The target is a type II toxin-antitoxin system RelE family toxin from Abiotrophia.

Target sequence: MRQIQYSKDAFKFLKKQSKQDSARIISAIERKLPDEDDGPLIGHPPFRKLRVGNFRVIYVNNDVIEIVNIGNRGEIYRRIP

Starting antibody Fv, numbered sequentially along each chain: VH: EVQLVESGGGLVQPKGSLKLSCAASGFNFDGNFMNWVRQAPGKGLEWVARIISGDPDAVTYYADSVKDRFTISRDDSQSMLYLQMNNLKTEDTAMYYCVRSQFDYWGQGTSVTVSS VL: DIQMTQSPASLSASVGETVTITCRASGNIENSLAWFQQKQGKSPQLLVYNANRLNDGVPSRFSGSGSGTQYSLKINSLQPEDFGSYYCQHRDPESVTFGGGTKLEIK

Structure prediction before any mutation:
């Protein structure tokens, strides 16, 4: 099983969401990554993205799946470290 | 290597309180949400609680059977997970397991017996 | 609320046989289902996640299948170390639910 770990920024975003939205984002991450993602974040290697409704997940596919940040659509580039 | 070590179990009377601890090592504890799962003697597995993130304003989930009696918490600086159990009942008698986010690692458990 | 009905509750089989354990969900769970093995006196071990994906180190004689509301764990060519209890698990947005378990015993 591929290990998934969340950055501080990713958890900070999840804490601001409703319990239902947090659960939906986490479920999509666990069910889809890394095989069913929405491709690379153009111009920002090695980052990749996953869309969950109006949310966007930015991650790196290394030995561990690193959830780097989570944000609303339209904020995705501001969430890149 | 990943380790999850539970402690704090024991014998307690009904309506009593007990606090369980889980010491984690060998992985990025801060980057993982955590669970408690219990198993009554000779019975199946029952999920108890989940914590997504620590302070402030932790995001937590509870089974209906323990809601308002149990509190899950964590200390990321010490890589510790906790379960505060209040108003204990005989049906809370179980082995309690510390389990990390994807249920891929389980501790060995700590035994709780609630008996008059 | 999603309810999980696991069957059978107990099963006797001989080494070398093939067995199947099933889980039925009260609604569509979209392959959000895991299988666990628990040997007597030990902690549970993850076998299968996302309905059909084998965890690392799990022998290929184990396989998960199903979709929607019906899921199965199949164990081909049973070995002595496979006897124990088996549980399915579903995670919904606010809770985690285990099936009632299947005790697999040597005949």
């Amino acid at each position: 099983m591929r290990q998934i770990q969340y950055s501080k920024d990713a958890f900070k975003f999840l804490k601001k969401q409703s319990k239902q939205d947090s659960a939906r984002i986490i479920s999509a991450i666990e069910r889809k990554l890394p095989d069913e993602d929405d491709g690379p974040l153009i111009g920002h290697p090695p980052f990749r993205k996953l869309r969950v409704g109006n949310f966007r997940v930015i991650y790196v596919n290394n030995d561990v799946i690193e959830i780097v940040n989570i944000g609303n659509r339209g904020e995705i580039y501001r969430r890149i470290p | 290597e990943v380790q999850l070590v539970e402690s704090g179990g024991g014998l307690v009377q009904p309506k009593g309180s007990l606090k369980l601890s889980c010491a984690a090592s060998g992985f990025n504890f801060d980057g993982n949400f955590m669970n408690w799962v219990r198993q009554a003697p000779g019975k199946g597995l029952e999920w108890v609680a989940r914590i997504i993130s620590g302070d402030p304003d932790a995001v937590t989930y509870y089974a209906d059977s323990v809601k308002d009696r149990f509190t899950i918490s964590r200390d990321d600086s010490q890589s510790m997970l906790y379960l505060q159990m209040n108003n204990l009942k005989t049906e809370d008698t179980a082995m309690y397991y510390c389990v990390r986010s994807q249920f891929d690692y389980w501790g060995q458990g700590t035994s709780v017996t609630v008996s008059s | 609320d999603i309810q999980m009905t696991q069957s059978p509750a107990s099963l006797s089989a001989s080494v070398g046989e093939t067995v199947t354990i099933t889980c039925r969900a009260s609604g569509n769970i979209e392959n959000s289902l895991a299988w666990f093995q628990q040997k007597q006196g030990k902690s549970p071990q993850l076998l299968v996640y996302n309905a059909n994906r084998l965890n690392d180190g799990v022998p290929s004689r184990f396989s998960g299948s199903g979709s929607g509301t019906q899921y199965s764990l199949k164990i081909n060519s049973l070995q002595p170390e496979d006897f124990g209890s088996y549980y399915c698990q579903h995670r919904d947005p606010e809770s985690v639910t285990f099936g009632g378990g299947t005790k697999l015993e040597i005949k």

All structures and effects on binding here are a model's predictions, not measurements.

What happens with VH p.Phe33Arg and VL p.Pro93Ala? The phenylalanine rests against target Tyr6 and Ile26, the proline against target Ala23.

Result: The design ranks lower than the start, which remains the incumbent. The arginine pairs with target Glu30 and touches Phe11 and Ile26 but leaves Tyr6; the alanine touches target Ala23 and Ile26. A salt bridge may be poor compensation for an aromatic ring in this hydrophobic patch.

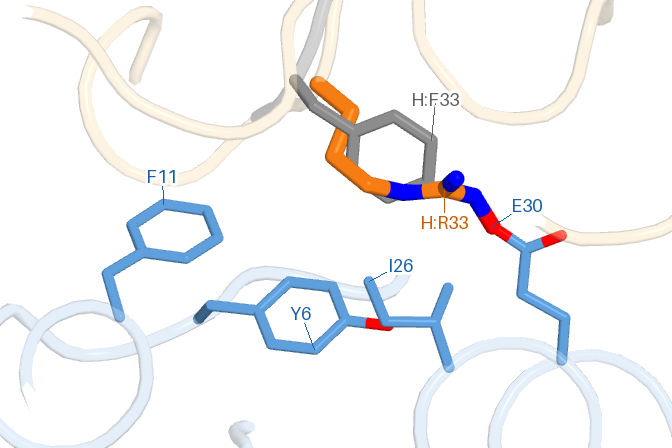
VH p.Phe33Arg, old side chain gray and new orange, with target Tyr6, Phe11, Ile26 and Glu30 in blue. Each close-up shows one of several predicted models, with close polar atoms joined by dashes; the text follows the consensus of the predictions, so the two can differ.

How does VH p.Gly31Glu fare with VH p.Phe33Ser? The glycine hydrogen-bonds to target Tyr6, backbone to backbone, and the phenylalanine covers target Tyr6 and Ile26.

Result: It ranks lower. The glutamate keeps the backbone bond and touches target Gln5 and Tyr6, but the serine only grazes target Glu30, probably leaving the hydrophobic patch underfilled.

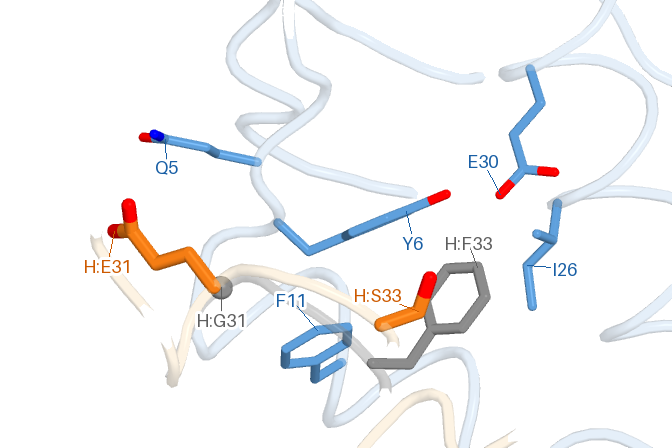
VH p.Gly31Glu and p.Phe33Ser with target Gln5, Tyr6, Phe11, Ile26 and Glu30.

What about VH p.Gly54Pro with VL p.Tyr49Gly? The glycine's backbone bonds to target Lys15, and the tyrosine lies against target Met1.

Result: This pair ranks lower. Proline preserves the Lys15 bond, but VL Gly49 hardly reaches Met1, and hydrogen bonds to target Met1, Arg2 and Gln3 disappear. Removing the ring may loosen the hold on the target's N-terminus.

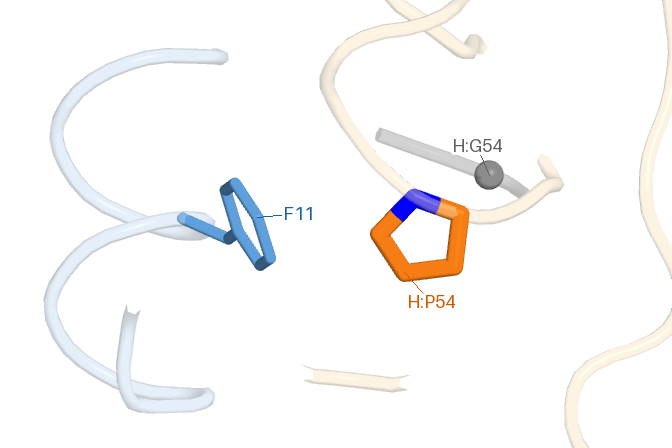
VH p.Gly54Pro with target Phe11.

What follows from VH p.Asp57Glu and VH p.Ser101Arg? The old residues just brush target Lys15 and Glu30, respectively.

Result: The ranking is far lower. The glutamate's backbone bonds to Lys15, and the arginine engages target Ile4 and Glu30. However, VH Gln102 loses Ile4 and VL Arg91 loses Glu30, so the arginine seems to displace existing partners.

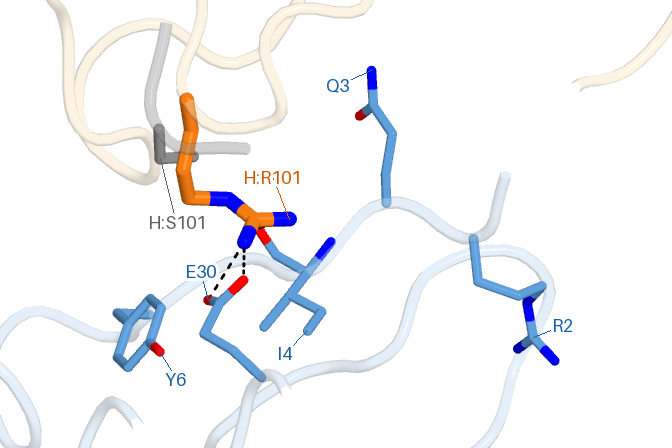
VH p.Ser101Arg with target Arg2, Gln3, Ile4, Tyr6 and Glu30.

Where do VH p.Gly31Pro and VH p.Ser53Leu lead? The glycine makes the backbone bond with target Tyr6; the serine touches target Phe11 and Lys15.

Result: They rank lower. Leucine keeps the serine's contacts. Proline, which has no backbone NH, touches target Gln5 and Tyr6 but loses the bond, and VH Asn28 stops bonding to Gln5. Pairing with this target strand probably suffers.

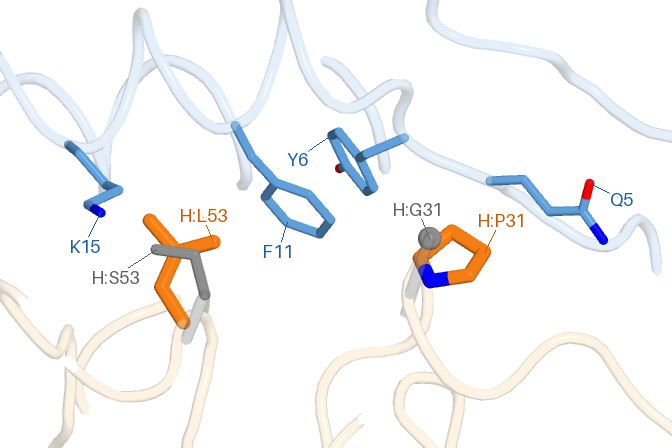
VH p.Gly31Pro and p.Ser53Leu with target Gln5, Tyr6, Phe11 and Lys15.

How do VH p.Ile52Ala and VL p.Ser95Pro compare? The isoleucine sits against target Phe11 and Ile26, while the serine has no lasting contact.

Result: The design ranks higher and becomes the incumbent. Alanine touches only Phe11, and proline stays clear of the target. VL Asp92 gains a hydrogen bond to target Ser27, while VH Gly54 loses its bond to target Lys15. Less bulk may let the loops settle, or proline may stiffen CDR-L3; the effects cannot be separated.

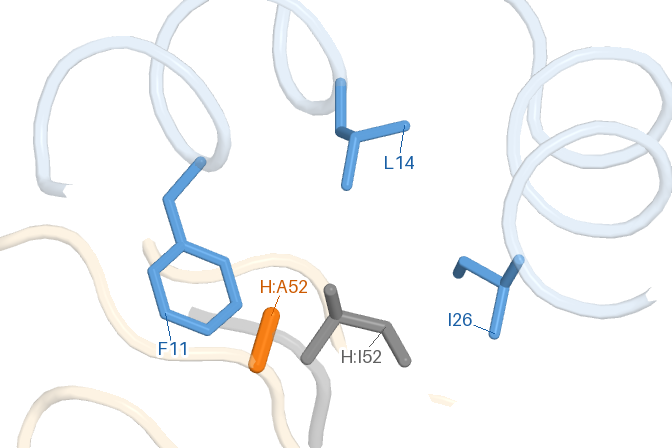
VH p.Ile52Ala with target Phe11, Leu14 and Ile26.

What do VH p.Asn28Gln and VH p.Ser53Thr do? The asparagine hydrogen-bonds to target Gln5, and the serine touches target Phe11.

Result: They rank below the incumbent. Both stay in contact, but the hydrogen bond goes. Glutamine's extra carbon may misplace its amide, and threonine may crowd Phe11.

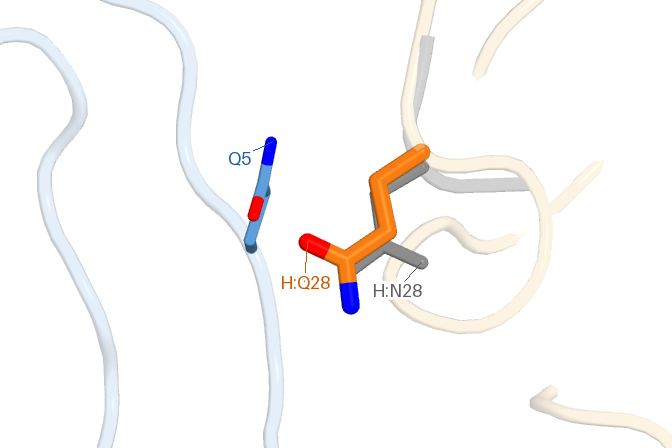
VH p.Asn28Gln with target Gln5.

What comes of VH p.Asp30Gly with VH p.Phe33Glu? The aspartate skims target Tyr6 and Phe11; the phenylalanine nestles among both and target Ile26.

Result: This design ranks far lower, and the model cannot place it reliably, so its contacts are unknown. A negative charge among hydrophobic side chains is a plausible cause.

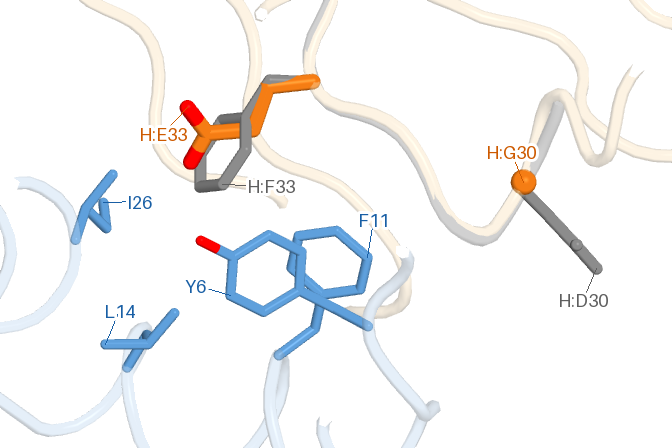
VH p.Phe33Glu and p.Asp30Gly, laid onto the incumbent's pose, with target Tyr6, Phe11, Leu14 and Ile26.

How about VL p.Asp92Gly and VL p.Pro93Asn? The aspartate hydrogen-bonds to target Ser27, and the proline now has no stable contact.

Result: Ranking higher, this becomes the incumbent. Glycine lightly touches target Ala23 and Ser27, asparagine only Ala23, and VL Asn50 loses a backbone bond with target Arg31. The contacts do not explain the gain; the loop may sit more easily against the helix.

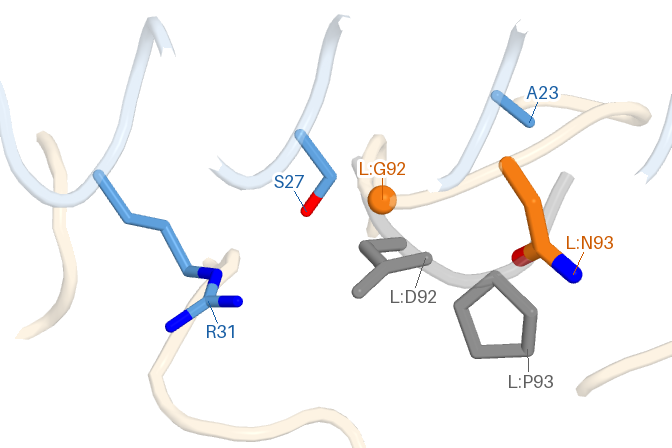
VL p.Asp92Gly and p.Pro93Asn with target Ala23, Ser27 and Arg31.

What happens with VH p.Asn28Val and VH p.Asp30Leu? The asparagine bonds to target Gln5, while the aspartate grazes target Tyr6 and Phe11.

Result: The pair ranks lower. Valine touches Gln5 but has no polar group to bond with it, a likely cost. Leucine only brushes target Lys8 and Phe11.

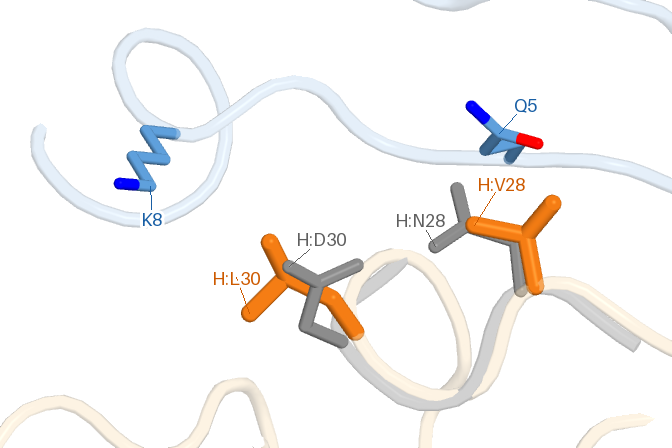
VH p.Asn28Val and p.Asp30Leu with target Gln5 and Lys8.

How does VH p.Asp104Gly fare with VL p.Tyr49Gln? Both old residues flank target Met1, and the aspartate also bonds to target Gln3.

Result: It ranks lower. Glutamine still touches Met1, but glycine loses contact. VH Asn32 and Ser101 take over bonding to Gln3, so a poorer enclosure for Met1 may be the larger cost.

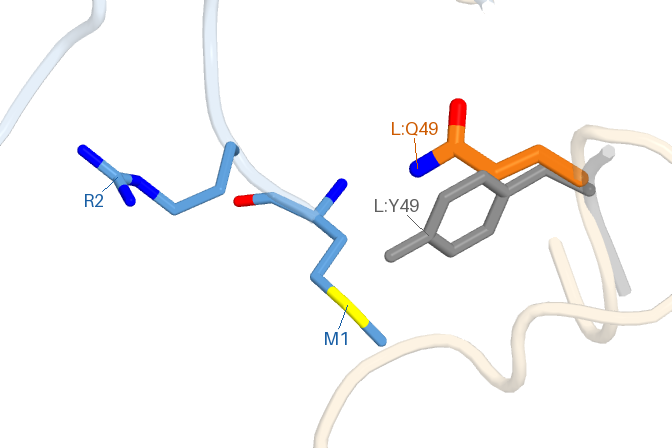
VL p.Tyr49Gln with target Met1 and Arg2.

What about VH p.Asp30Ser with VL p.Asn50Phe? The aspartate is at the fringe of target Tyr6 and Phe11; the asparagine bonds to target Glu30's backbone.

Result: The design ranks about level, and the incumbent stays. Serine is equally peripheral, while phenylalanine lies against target Glu30 and Arg31. VL Arg53 switches from target Asp35 to Glu36, and VL Glu30 loses its salt bridge to Arg31. Gains and losses apparently cancel.

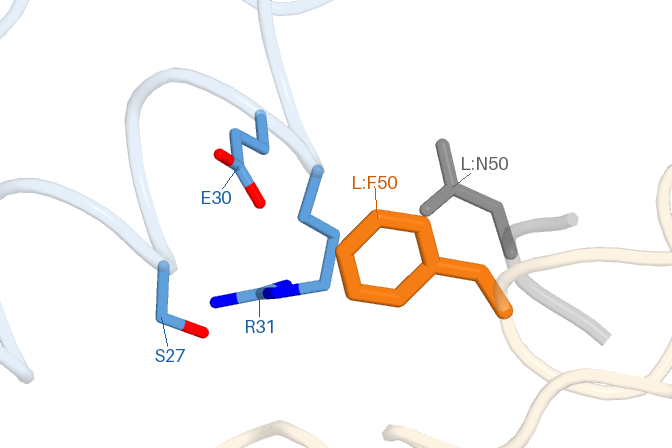
VL p.Asn50Phe with target Ser27, Glu30 and Arg31.

Where do VH p.Ser53Gly and VL p.Glu30Asp lead? The serine touches target Phe11, and the glutamate forms a salt bridge with target Arg31.

Result: They rank higher, giving a new incumbent. Both smaller residues barely reach those partners, but VL Asn50 regains its bond to Arg31's backbone. That bond may help, as may extra room beside Phe11, which would fit the lower ranks with leucine and threonine at VH 53.

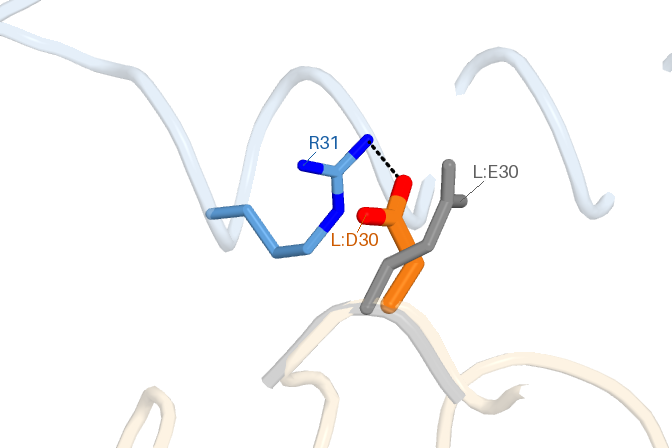
VL p.Glu30Asp with target Arg31.

What do VL p.Ser32Leu and VL p.Asn50Glu do? The serine hydrogen-bonds to target Ser27, the asparagine to the backbone of target Glu30 and Arg31.

Result: The ranking is lower. Both new residues touch Arg31, and leucine also meets Ser27, but neither keeps the hydrogen bonds. Glutamate probably suits backbone carbonyls poorly, having no side-chain donor.

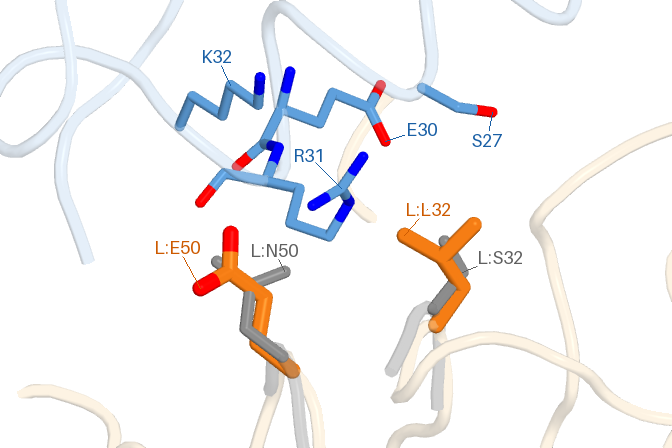
VL p.Asn50Glu and p.Ser32Leu with target Ser27, Glu30, Arg31 and Lys32.

How do VH p.Gly31Ala and VH p.Gly54Arg compare? The first glycine pairs with target Tyr6's backbone; the second scarcely touches target Phe11.

Result: They rank lower despite added contacts. Alanine keeps the bond and touches target Gln5; arginine bonds to Tyr6's backbone and lies along target Ser7, Lys8 and Phe11. The contacts offer no clear explanation, though either loop may need glycine's flexibility.

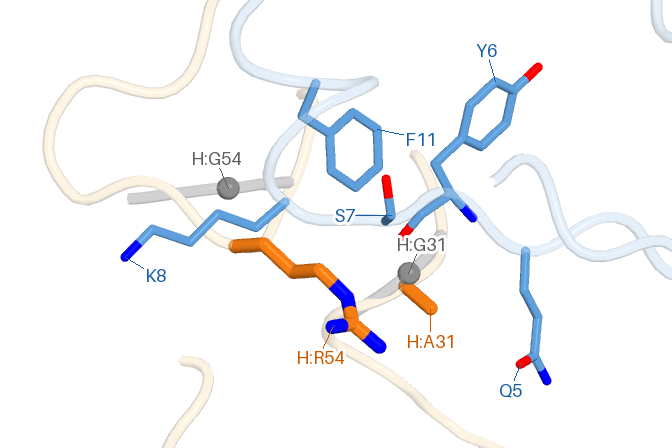
VH p.Gly31Ala and p.Gly54Arg with target Gln5, Tyr6, Ser7, Lys8 and Phe11.

What comes of VH p.Gly31Thr with VL p.Asp56Gly? The glycine bonds to the backbone of target Tyr6, the aspartate to that of target Met1.

Result: This design ranks lower. Threonine keeps its bond but touches target Gln5, apparently displacing VH Asn28. The Met1 bond goes, as does VL Ser32's bond to target Ser27.

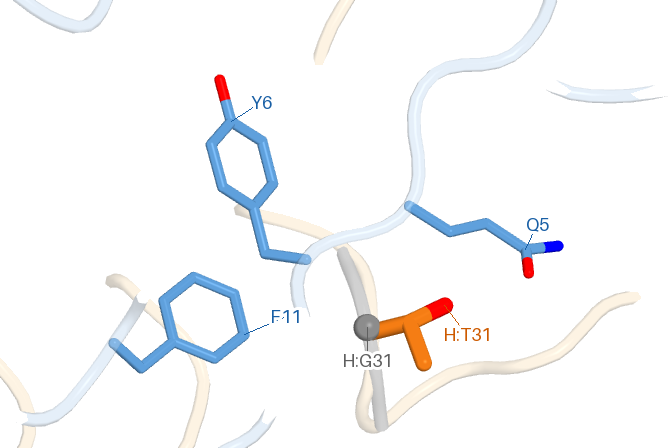
VH p.Gly31Thr with target Gln5, Tyr6 and Phe11.

How about VH p.Gly31Ile and VL p.Gly92Tyr? One glycine pairs with target Tyr6, while the other grazes target Ala23 and Ser27.

Result: Together they rank far lower. Isoleucine keeps the backbone bond and presses on target Gln5 and Tyr6, and VH Asn28 again loses Gln5. Tyrosine adds no firm contact. Both sites may be ill suited to bulk.

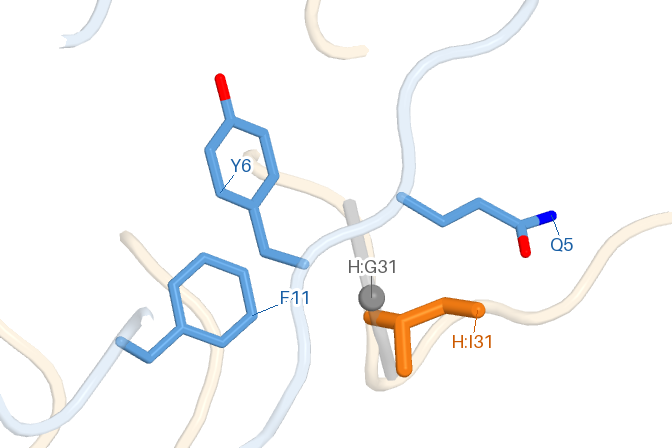
VH p.Gly31Ile with target Gln5, Tyr6 and Phe11.

What follows from VH p.Asp30Thr and VL p.Asp56Val? The first aspartate brushes target Phe11, and the second bonds to target Met1's backbone.

Result: They rank lower. Threonine stays peripheral, valine hardly touches Met1, and VL Asn50 loses its backbone bond with target Glu30. The missing Met1 bond is a likely cost.

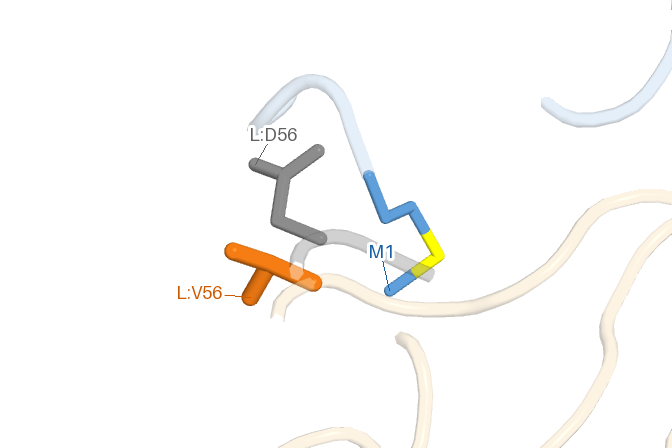
VL p.Asp56Val with target Met1.

The best design carries VH p.Ile52Ala and p.Ser53Gly with VL p.Glu30Asp, p.Asp92Gly, p.Pro93Asn and p.Ser95Pro. It ranks far higher than the start, and its predicted interface is confident.

Final sequence: VH: EVQLVESGGGLVQPKGSLKLSCAASGFNFDGNFMNWVRQAPGKGLEWVARIAGGDPDAVTYYADSVKDRFTISRDDSQSMLYLQMNNLKTEDTAMYYCVRSQFDYWGQGTSVTVSS VL: DIQMTQSPASLSASVGETVTITCRASGNIDNSLAWFQQKQGKSPQLLVYNANRLNDGVPSRFSGSGSGTQYSLKINSLQPEDFGSYYCQHRGNEPVTFGGGTKLEIK

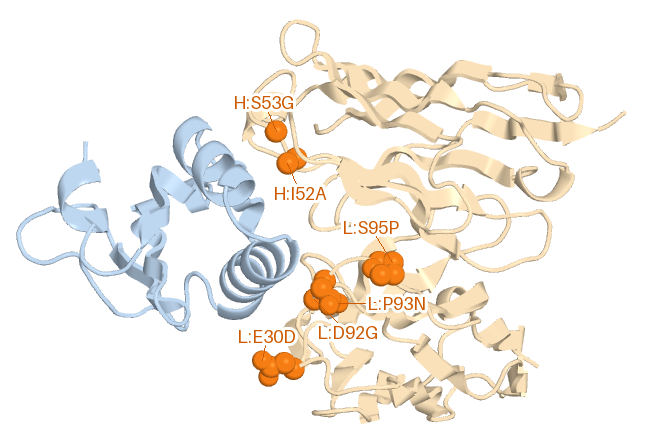
The final complex, target pale blue and binder pale orange, with side chains that differ from the start as orange spheres.

Since mutations came in pairs, lessons about single positions are inferences. The predictions favor aromatic VH Phe33 against target Tyr6, Phe11 and Ile26, with small residues at VH 52 and 53. Along the target's strand, they favor VH Gly31 pairing with Tyr6, the short amide of VH Asn28 bonding to Gln5, and VH Gln102 holding Ile4. Target Met1 is best enclosed by VL Leu46, VL Tyr49 and VH Asp104, with polar VL Asn55 and Asp56 bonding to its backbone.

On the helices, the preferred design places VL Ser32 at target Ser27 and VL Asn50 at target Glu30 and Arg31, although phenylalanine appears tolerable there. VH 57 and 59–61 meet target Lys15 and Lys19, and VL Arg53 pairs with target Asp35.

The predictions disfavor any tested side chain at VH 31, charged or small polar residues at VH 33, arginine at VH 101, bulk at VH 53 or VL 92, and stripping contacts from target Met1. They favor leaving room around the existing anchors over simply adding contacts.